# Design review of a nanobody against FliS

The target was the flagellar secretion chaperone FliS from a Deltaproteobacteria bacterium.

Target sequence: MQEGKEMQPNAYQAYQENQVKTADRPRLVVMLYEEAIRYLKEAVQAFKEGDHERKGERLVFGMEVISELLASLDTEAGGEIAKNLKGLYTYMLQRLVLADAEGDPEKVQEVISLLQELLEAWKEVSHRR

Starting nanobody, numbered sequentially along the chain: EVQLVESGGGVVQPGGSLRLSCAASGFTLIGGLMYWYRQAAGIERELIAYIIGRRFTEYVDSVKGRFTISRDNSENTMYLQMNSLRAEDTGLYYCARDEDSLLSFLVNEEQLLHWGQGTLVTVSS

The predicted pose of the binder on its target:
């Protein structure tokens, strides 16, 4: 039993506010890519400086962003694009683990390059929508 | 099956603090876009903050610097730490989740939110 207007139920509020302001999802994807690229570039710089603690921290931050992108896929609804992205994000994460274990900044740069290519595609989708 | 349950609301004096929780069940917070909204009497429900991932947050100007959104994926819970509360912060606070994955905009332009039932915050002397 509802207790008047102070206790408005979600269904009533959703009906009245079905056009509430929300985040711009295409823009968020672009921003997440840019964030991942930034962390990974900082990791490459830390490799060059011999700063192993910072290198590890920045790799973890970048991997966390890629993991969020991976978790954000709906492979049942998203078709071949979602399946391909799942494979790419999974590959990127595996490469970063190896980069850390082997001390190999070239593997980090490989992931940066892949993300940069995908980022440009996402910017095109964002503008068309 | 999917549920969002807010808690932590209450009565507090101006300048005080509250921490709101939004516990999720039936889905994981990972990969999801999560929001906080508030609604004062006679005003449309307004977005105040959102989070994706651990660290990507944005806030409206009126709460920036005073409110901090965070999430704990192991507890499947989102939080809103509210500091320096003011009378105008009084209202019913809702958490919400994008019902579709972040990438669903490729096939579905409409965005539907799943809402909690809200928790009341009253800031008064």
């Amino acid at each position: 039993m509802q207790e008047g207007k102070e206790m408005q139920p979600n269904a009533y509020q959703a009906y009245q506010e079905n056009q509430v302001k929300t985040a711009d999802r295409p823009r968020l994807v672009v921003m997440l890519y840019e964030e991942a690229i930034r962390y990974l570039k900082e990791a490459v710089q830390a490799f060059k400086e011999g700063d192993h603690e910072r290198k590890g921290e920045r790799l973890v931050f970048g991997m966390e962003v890629i993991s969020e992108l991976l978790a954000s896929l709906d492979t049942e609804a998203g078709g071949e694009i979602a399946k391909n992205l799942k494979g790419l994000y999974t590959y990127m994460l595996q490469r970063l683990v190896l980069a850390d274990a082997e001390g190999d900044p070239e593997k980090v740069q490989e992931v940066i390059s892949l993300l940069q290519e995908l980022l440009e595609a996402w910017k095109e989708v964002s503008h068309r929508r | 099956e999917v549920q969002l349950v807010e808690s932590g609301g209450g009565v507090v004096q101006p300048g005080g603090s509250l921490r709101l929780s939004c516990a999720a069940s039936g889905f994981t917070l990972i990969g999801g876009l999560m929001y906080w909204y508030r609604q004062a009497a006679g005003i449309e429900r307004e977005l105040i903050a959102y989070i994706i991932g651990r660290r990507f947050t944005e806030y409206v100007d009126s709460v920036k610097g005073r409110f901090t959104i965070s999430r704990d994926n192991s507890e499947n819970t989102m939080y809103l730490q509210m500091n320096s509360l003011r009378a105008e912060d009084t209202g019913l606070y809702y958490c919400a989740r994008d019902e579709d994955s972040l990438l669903s905009f490729l096939v579905n332009e409409e965005q539907l939110l799943h809402w909690g039932q809200g928790t009341l915050v009253t800031v008064s002397s």

All structures and binding outcomes described here were computed, not measured.

## 1. p.Ile30Met

The first variant changed Ile30 in the binder's CDR1, which only grazed the target's Glu68 and Ala71. Carrying p.Ile30Met, the binder was predicted to interact far more weakly than the starting design, which remained the incumbent. No reliable pose emerged. Such light contacts did not explain the loss, though a β-branched side chain may have helped shape the loop.

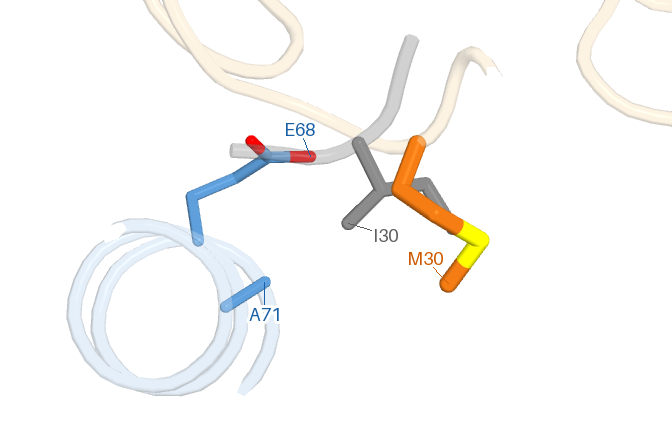
The p.Ile30Met variant laid onto the incumbent's pose, with the old side chain gray, the new one orange, and target residues Glu68 and Ala71 blue. In every panel, a dashed line is a polar contact in that particular model; only those that persist from model to model count as bonds in the text.

## 2. p.Asp100Glu

This mutation lengthened CDR3's Asp100, which made marginal contact with the target's Arg25. The prediction was that p.Asp100Glu left binding about unchanged, and the incumbent stayed. Glu100 lay near the like-charged target residue Asp74, so the extra reach apparently offered nothing useful.

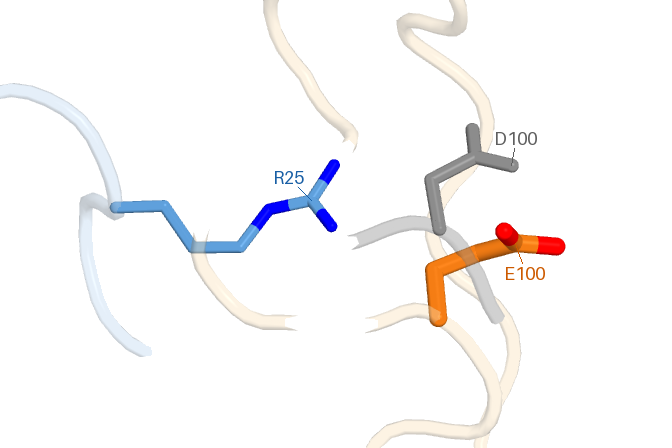
The p.Asp100Glu site with target residue Arg25.

## 3. p.Tyr35Thr

CDR1's Tyr35 rested against the target's Thr22 and Ala23 and hydrogen-bonded to the Ala23 backbone. In the model, p.Tyr35Thr seemed to diminish affinity greatly. The variant could not be placed with confidence. Threonine retained a hydroxyl but was probably too short to reach this target loop.

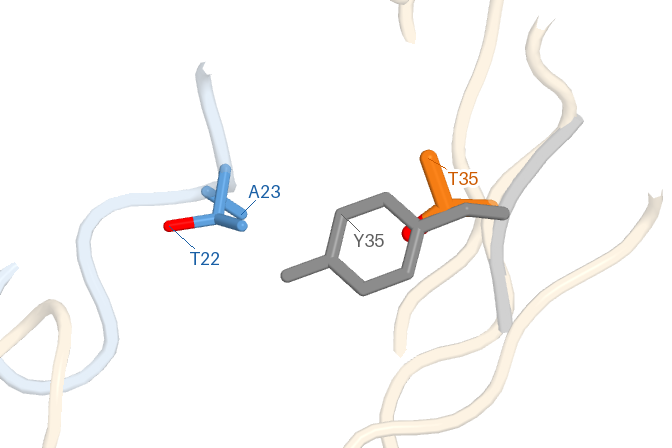
The p.Tyr35Thr variant laid onto the incumbent's pose, beside target residues Thr22 and Ala23.

## 4. p.Asp98Ile

Asp98 in CDR3 formed a salt bridge with the target's Arg25. With p.Asp98Ile, the modelled interaction was far weaker than the incumbent's. Its geometry was uncertain, but the likely cost was replacing the arginine's charged partner with a hydrocarbon side chain.

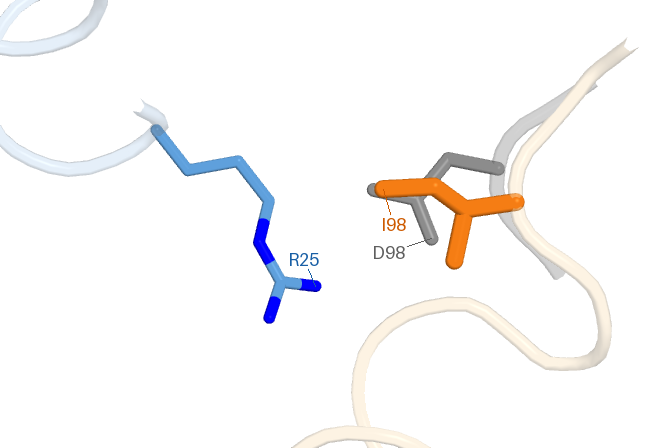
The p.Asp98Ile variant laid onto the incumbent's pose, beside target residue Arg25.

## 5. p.Leu33Asn and p.Gly53Tyr

CDR1's Leu33 packed against the target's Ala23 and Leu28, while CDR2's Gly53 brushed its Glu68. Together, p.Leu33Asn and p.Gly53Tyr were predicted to weaken binding severely. No dependable complex resulted. Asparagine may have spoiled a hydrophobic contact, or tyrosine may have crowded the target helix; the pair did not separate these effects.

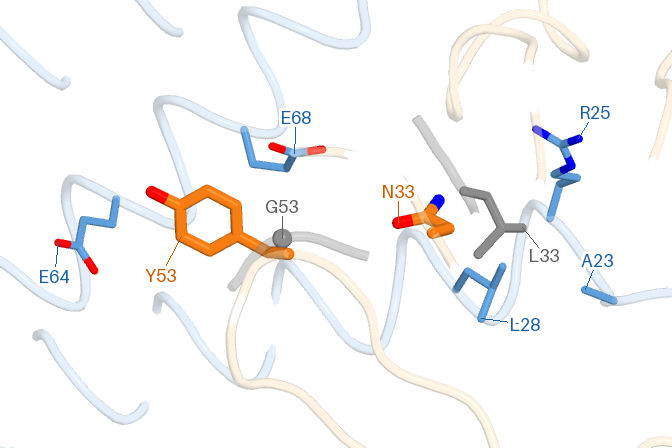
The p.Leu33Asn and p.Gly53Tyr sites with target residues Ala23, Arg25, Leu28, Glu64 and Glu68.

## 6. p.Tyr35Ala and p.Glu109Leu

The binder's Tyr35 held the target's Thr22 and Ala23, whereas Glu109 in CDR3 only skimmed the target's Arg25 and Arg129. Combining p.Tyr35Ala with p.Glu109Leu seemed to cut predicted affinity sharply. The pose was unresolved. Losing the tyrosine could have sufficed, given variant 3, although a contribution from Leu109 remained possible.

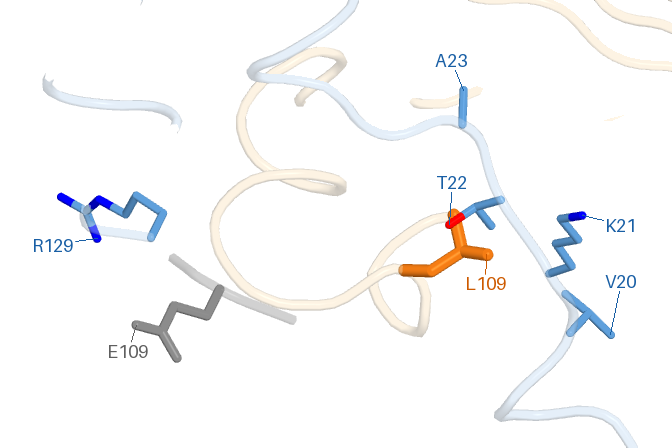
The p.Glu109Leu site, with the variant laid onto the incumbent's pose and target residues Val20 to Ala23 and Arg129 drawn.

## 7. p.Tyr35His and p.Leu106Phe

This variant changed Tyr35, on the target's Thr22 and Ala23, and CDR3's Leu106, which leaned on the target's Trp122. Carrying p.Tyr35His and p.Leu106Phe, the binder formed a weaker predicted interaction than the incumbent. It had no trustworthy pose. The drop was milder than with threonine or alanine, perhaps because histidine's ring partly replaced tyrosine's, but the second mutation blurred that comparison.

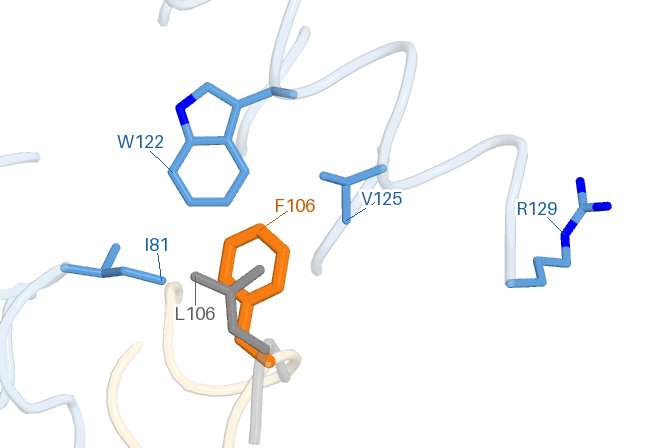
The p.Leu106Phe site with target residues Ile81, Trp122, Val125 and Arg129.

## 8. p.Leu103Ile

Leu103 in CDR3 nestled against the target's Val29, Leu73 and Trp122. The calculation suggested that p.Leu103Ile weakened binding greatly. No convincing placement was found. Because both side chains were hydrophobic and equal in size, shape was the likely cause: branching next to the backbone may have fitted poorly here.

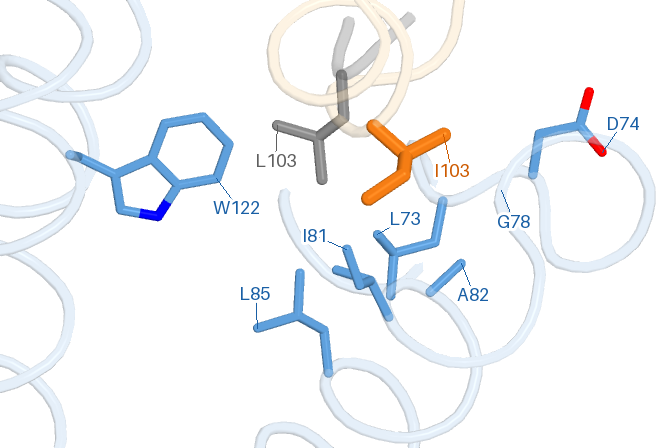
The p.Leu103Ile site with target residues including Leu73, Ile81, Leu85 and Trp122.

## 9. p.Tyr35Lys and p.Ser104Asn

Both original binder residues made hydrogen bonds, Tyr35 to the target's Ala23 backbone and CDR3's Ser104 to the target's Arg25. The pairing of p.Tyr35Lys and p.Ser104Asn appeared to reduce modelled affinity steeply, so the starting design remained the incumbent. New contacts could not be assigned reliably. Flexible lysine probably substituted poorly for the ring, though Asn104 may also have hurt.

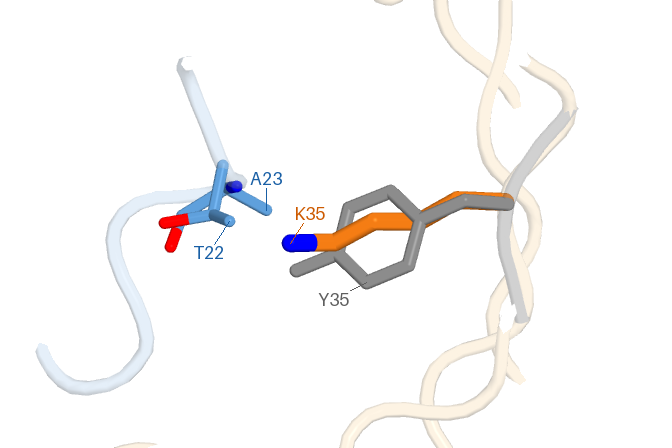
The p.Tyr35Lys site, with the variant laid onto the incumbent's pose beside target residues Thr22 and Ala23.

## 10. p.Asp100Lys and p.Leu103Phe

In CDR3, Asp100 grazed the target's Arg25, and Leu103 met the target's Val29, Leu73 and Trp122. With p.Asp100Lys and p.Leu103Phe, the binder formed a stronger predicted interaction and became the incumbent.

Phe103 kept leucine's partners and added the target's Leu69, Ser72, Leu85 and Tyr89, while Lys100 still hardly engaged Arg25. Elsewhere, the binder's Gly31 gained a backbone hydrogen bond to Ser72, and its Ile52 settled against the target's Leu28 and Glu68. Fuller occupation of a hydrophobic pocket between helices was a plausible explanation, but the charge reversal could also have contributed.

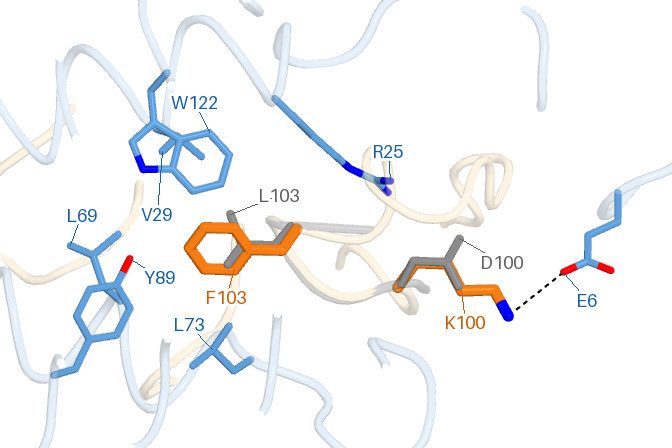
The p.Asp100Lys and p.Leu103Phe sites with target residues including Arg25, Val29, Leu69, Leu73, Tyr89 and Trp122.

## 11. p.Glu109Asp

In the new incumbent, CDR3's Glu109 had no consistent target contact. Shortening it through p.Glu109Asp seemed to enhance computed affinity, and the mutation was carried forward. Asp109 formed a salt bridge with the target's Arg129, suggesting that the shorter side chain positioned its charge better. This apparently outweighed lost packing of the binder's Ile52 and Val107 against the target's Leu28 and Gly78, respectively.

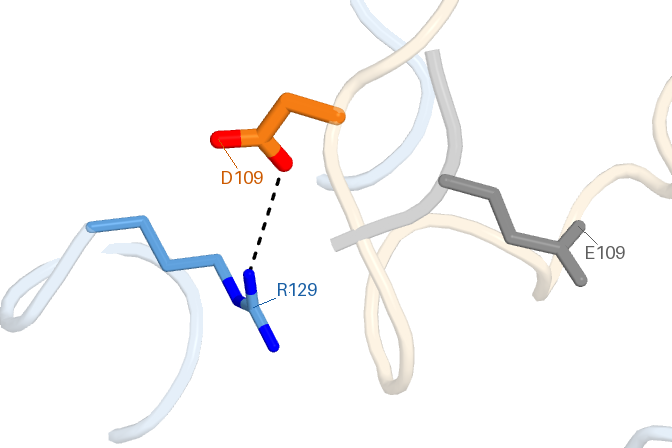
The p.Glu109Asp site with target residue Arg129, the previous binder laid onto the new pose.

## 12. p.Gly31Asn and p.Asp109Gln

The backbone of CDR1's Gly31 hydrogen-bonded to the target's Glu68 and Ser72, and Asp109 paired with the target's Arg129. The prediction was that p.Gly31Asn with p.Asp109Gln weakened binding, and neither was kept.

Asn31 only brushed the target's Glu68 and Ala71, and Gln109 its Ala77. The binder's Arg71 also lost a salt bridge to Glu68. New packing of binder Leu47 on target Thr22, and of binder Val107 on target Gly78, apparently could not offset these polar losses. Either mutation could have been responsible.

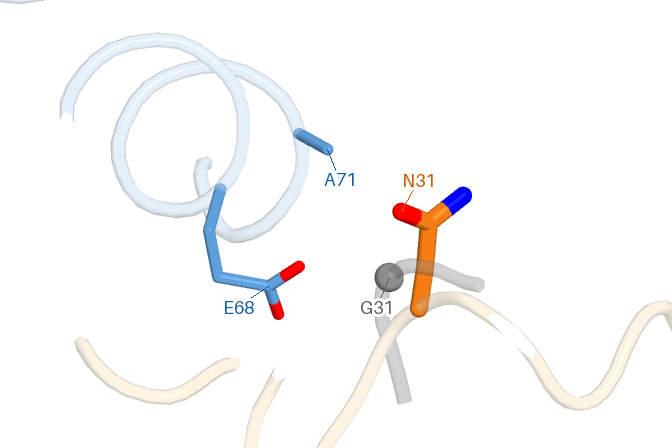
The p.Gly31Asn site with target residues Glu68 and Ala71, the incumbent laid onto the variant's pose.

## 13. p.Ile30Thr and p.Gly32Thr

In CDR1, Ile30 lightly touched the target's Glu68 and Ala71, and Gly32 just reached Glu68. Carrying p.Ile30Thr and p.Gly32Thr, the binder was modelled as interacting more strongly, and it replaced the incumbent.

Both threonines made the same faint contacts as their predecessors. The binder's Ser101 gained a hydrogen bond to the target's Ser72 backbone, while its Leu113 left the target's Thr22. Local contacts did not explain the improvement. An effect on loop shape was possible, with Thr30 preserving the β-branch that methionine had lacked.

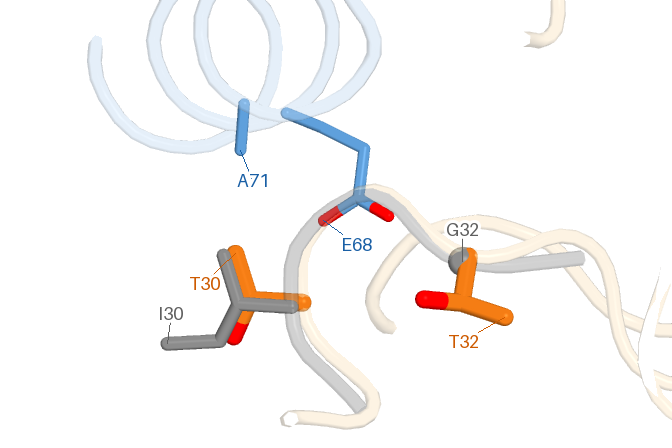
The p.Ile30Thr and p.Gly32Thr sites with target residues Glu68 and Ala71.

## 14. p.Phe56Val

CDR2's Phe56 lay against the target's Leu28 and Met31. The model indicated that p.Phe56Val strengthened binding, making this variant the incumbent. Val56 contacted the target's Met31 and Leu32, and the binder's Ile52 regained Leu28, although its Tyr50 lost a hydrogen bond to the target's Arg27. The smaller hydrophobic residue may have let CDR2 sit more snugly on this helix.

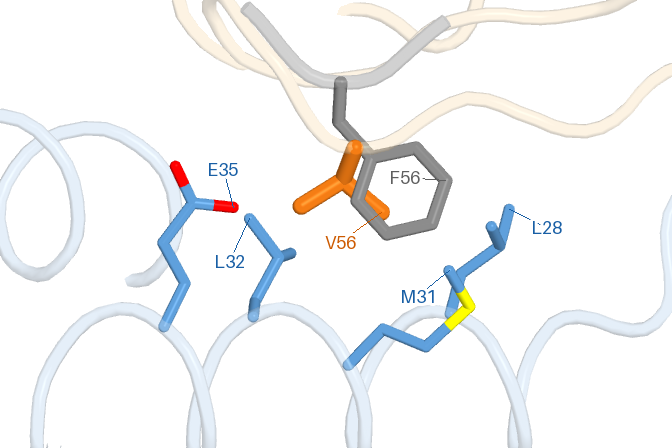
The p.Phe56Val site with target residues Leu28, Met31, Leu32 and Glu35.

## 15. p.Phe103Ala

The binder's Phe103 occupied the target pocket lined by Val29, Leu69, Ser72, Leu73, Leu85, Tyr89 and Trp122. Truncation by p.Phe103Ala seemed to diminish predicted affinity, and the incumbent stood.

Ala103 scarcely reached Trp122, and the binder's Gly31 and Ser101 lost their hydrogen bonds to Ser72. Its Phe105 and Leu106 picked up the target's Arg129 and Val125, respectively, but probably could not compensate for the vacated pocket.

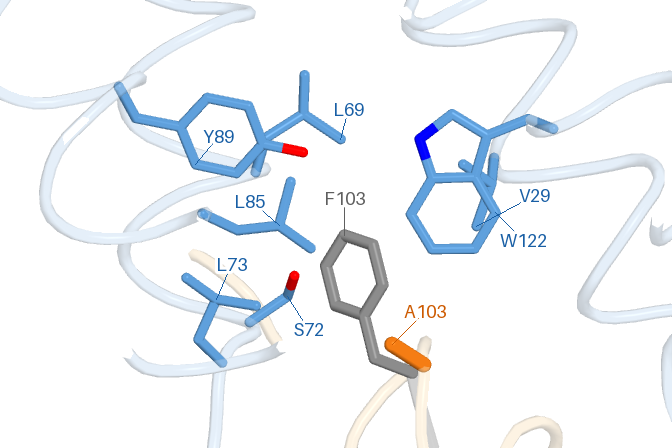
The p.Phe103Ala site with target residues Val29, Leu69, Ser72, Leu73, Leu85, Tyr89 and Trp122.

## The resulting design and what the predictions favored

Variant 14 was the best overall, carrying p.Ile30Thr, p.Gly32Thr, p.Phe56Val, p.Asp100Lys, p.Leu103Phe and p.Glu109Asp. Its interface was confidently modelled, and its predicted binding was far better than the starting design's.

Final sequence: EVQLVESGGGVVQPGGSLRLSCAASGFTLTGTLMYWYRQAAGIERELIAYIIGRRVTEYVDSVKGRFTISRDNSENTMYLQMNSLRAEDTGLYYCARDEKSLFSFLVNDEQLLHWGQGTLVTVSS

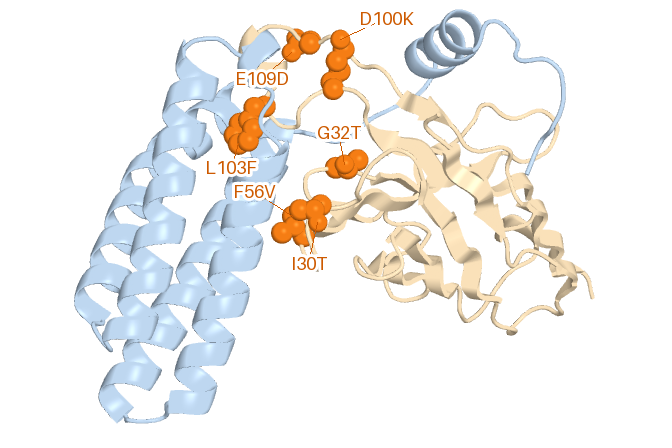
The final complex, with the target pale blue, the binder pale orange, and side chains differing from the start as orange spheres.

The predictions favored hydrophobic side chains sized to each site. Binder position 103 suited phenylalanine, flanked by Leu102, Phe105 and Leu106 on the target surface around Val29 and Trp122. Position 56 did better with compact valine. Tyr35 supplied a ring and a hydrogen bond to the target's Thr22–Ala23 loop, and every variant replacing it fared worse.

Around this core, the models favored aspartates at binder positions 98 and 109, facing the target's Arg25 and Arg129, and backbone hydrogen bonds from Gly31 to the target's Glu68 and Ser72. The binder's Thr30, Thr32 and Lys100 were supported only in combinations, as was the case for retaining Gly31, Leu33 and Gly53.

The clearest changes to avoid, by prediction, were methionine at 30, loss of tyrosine at 35, a hydrophobic replacement for Asp98, and isoleucine or alanine at 103.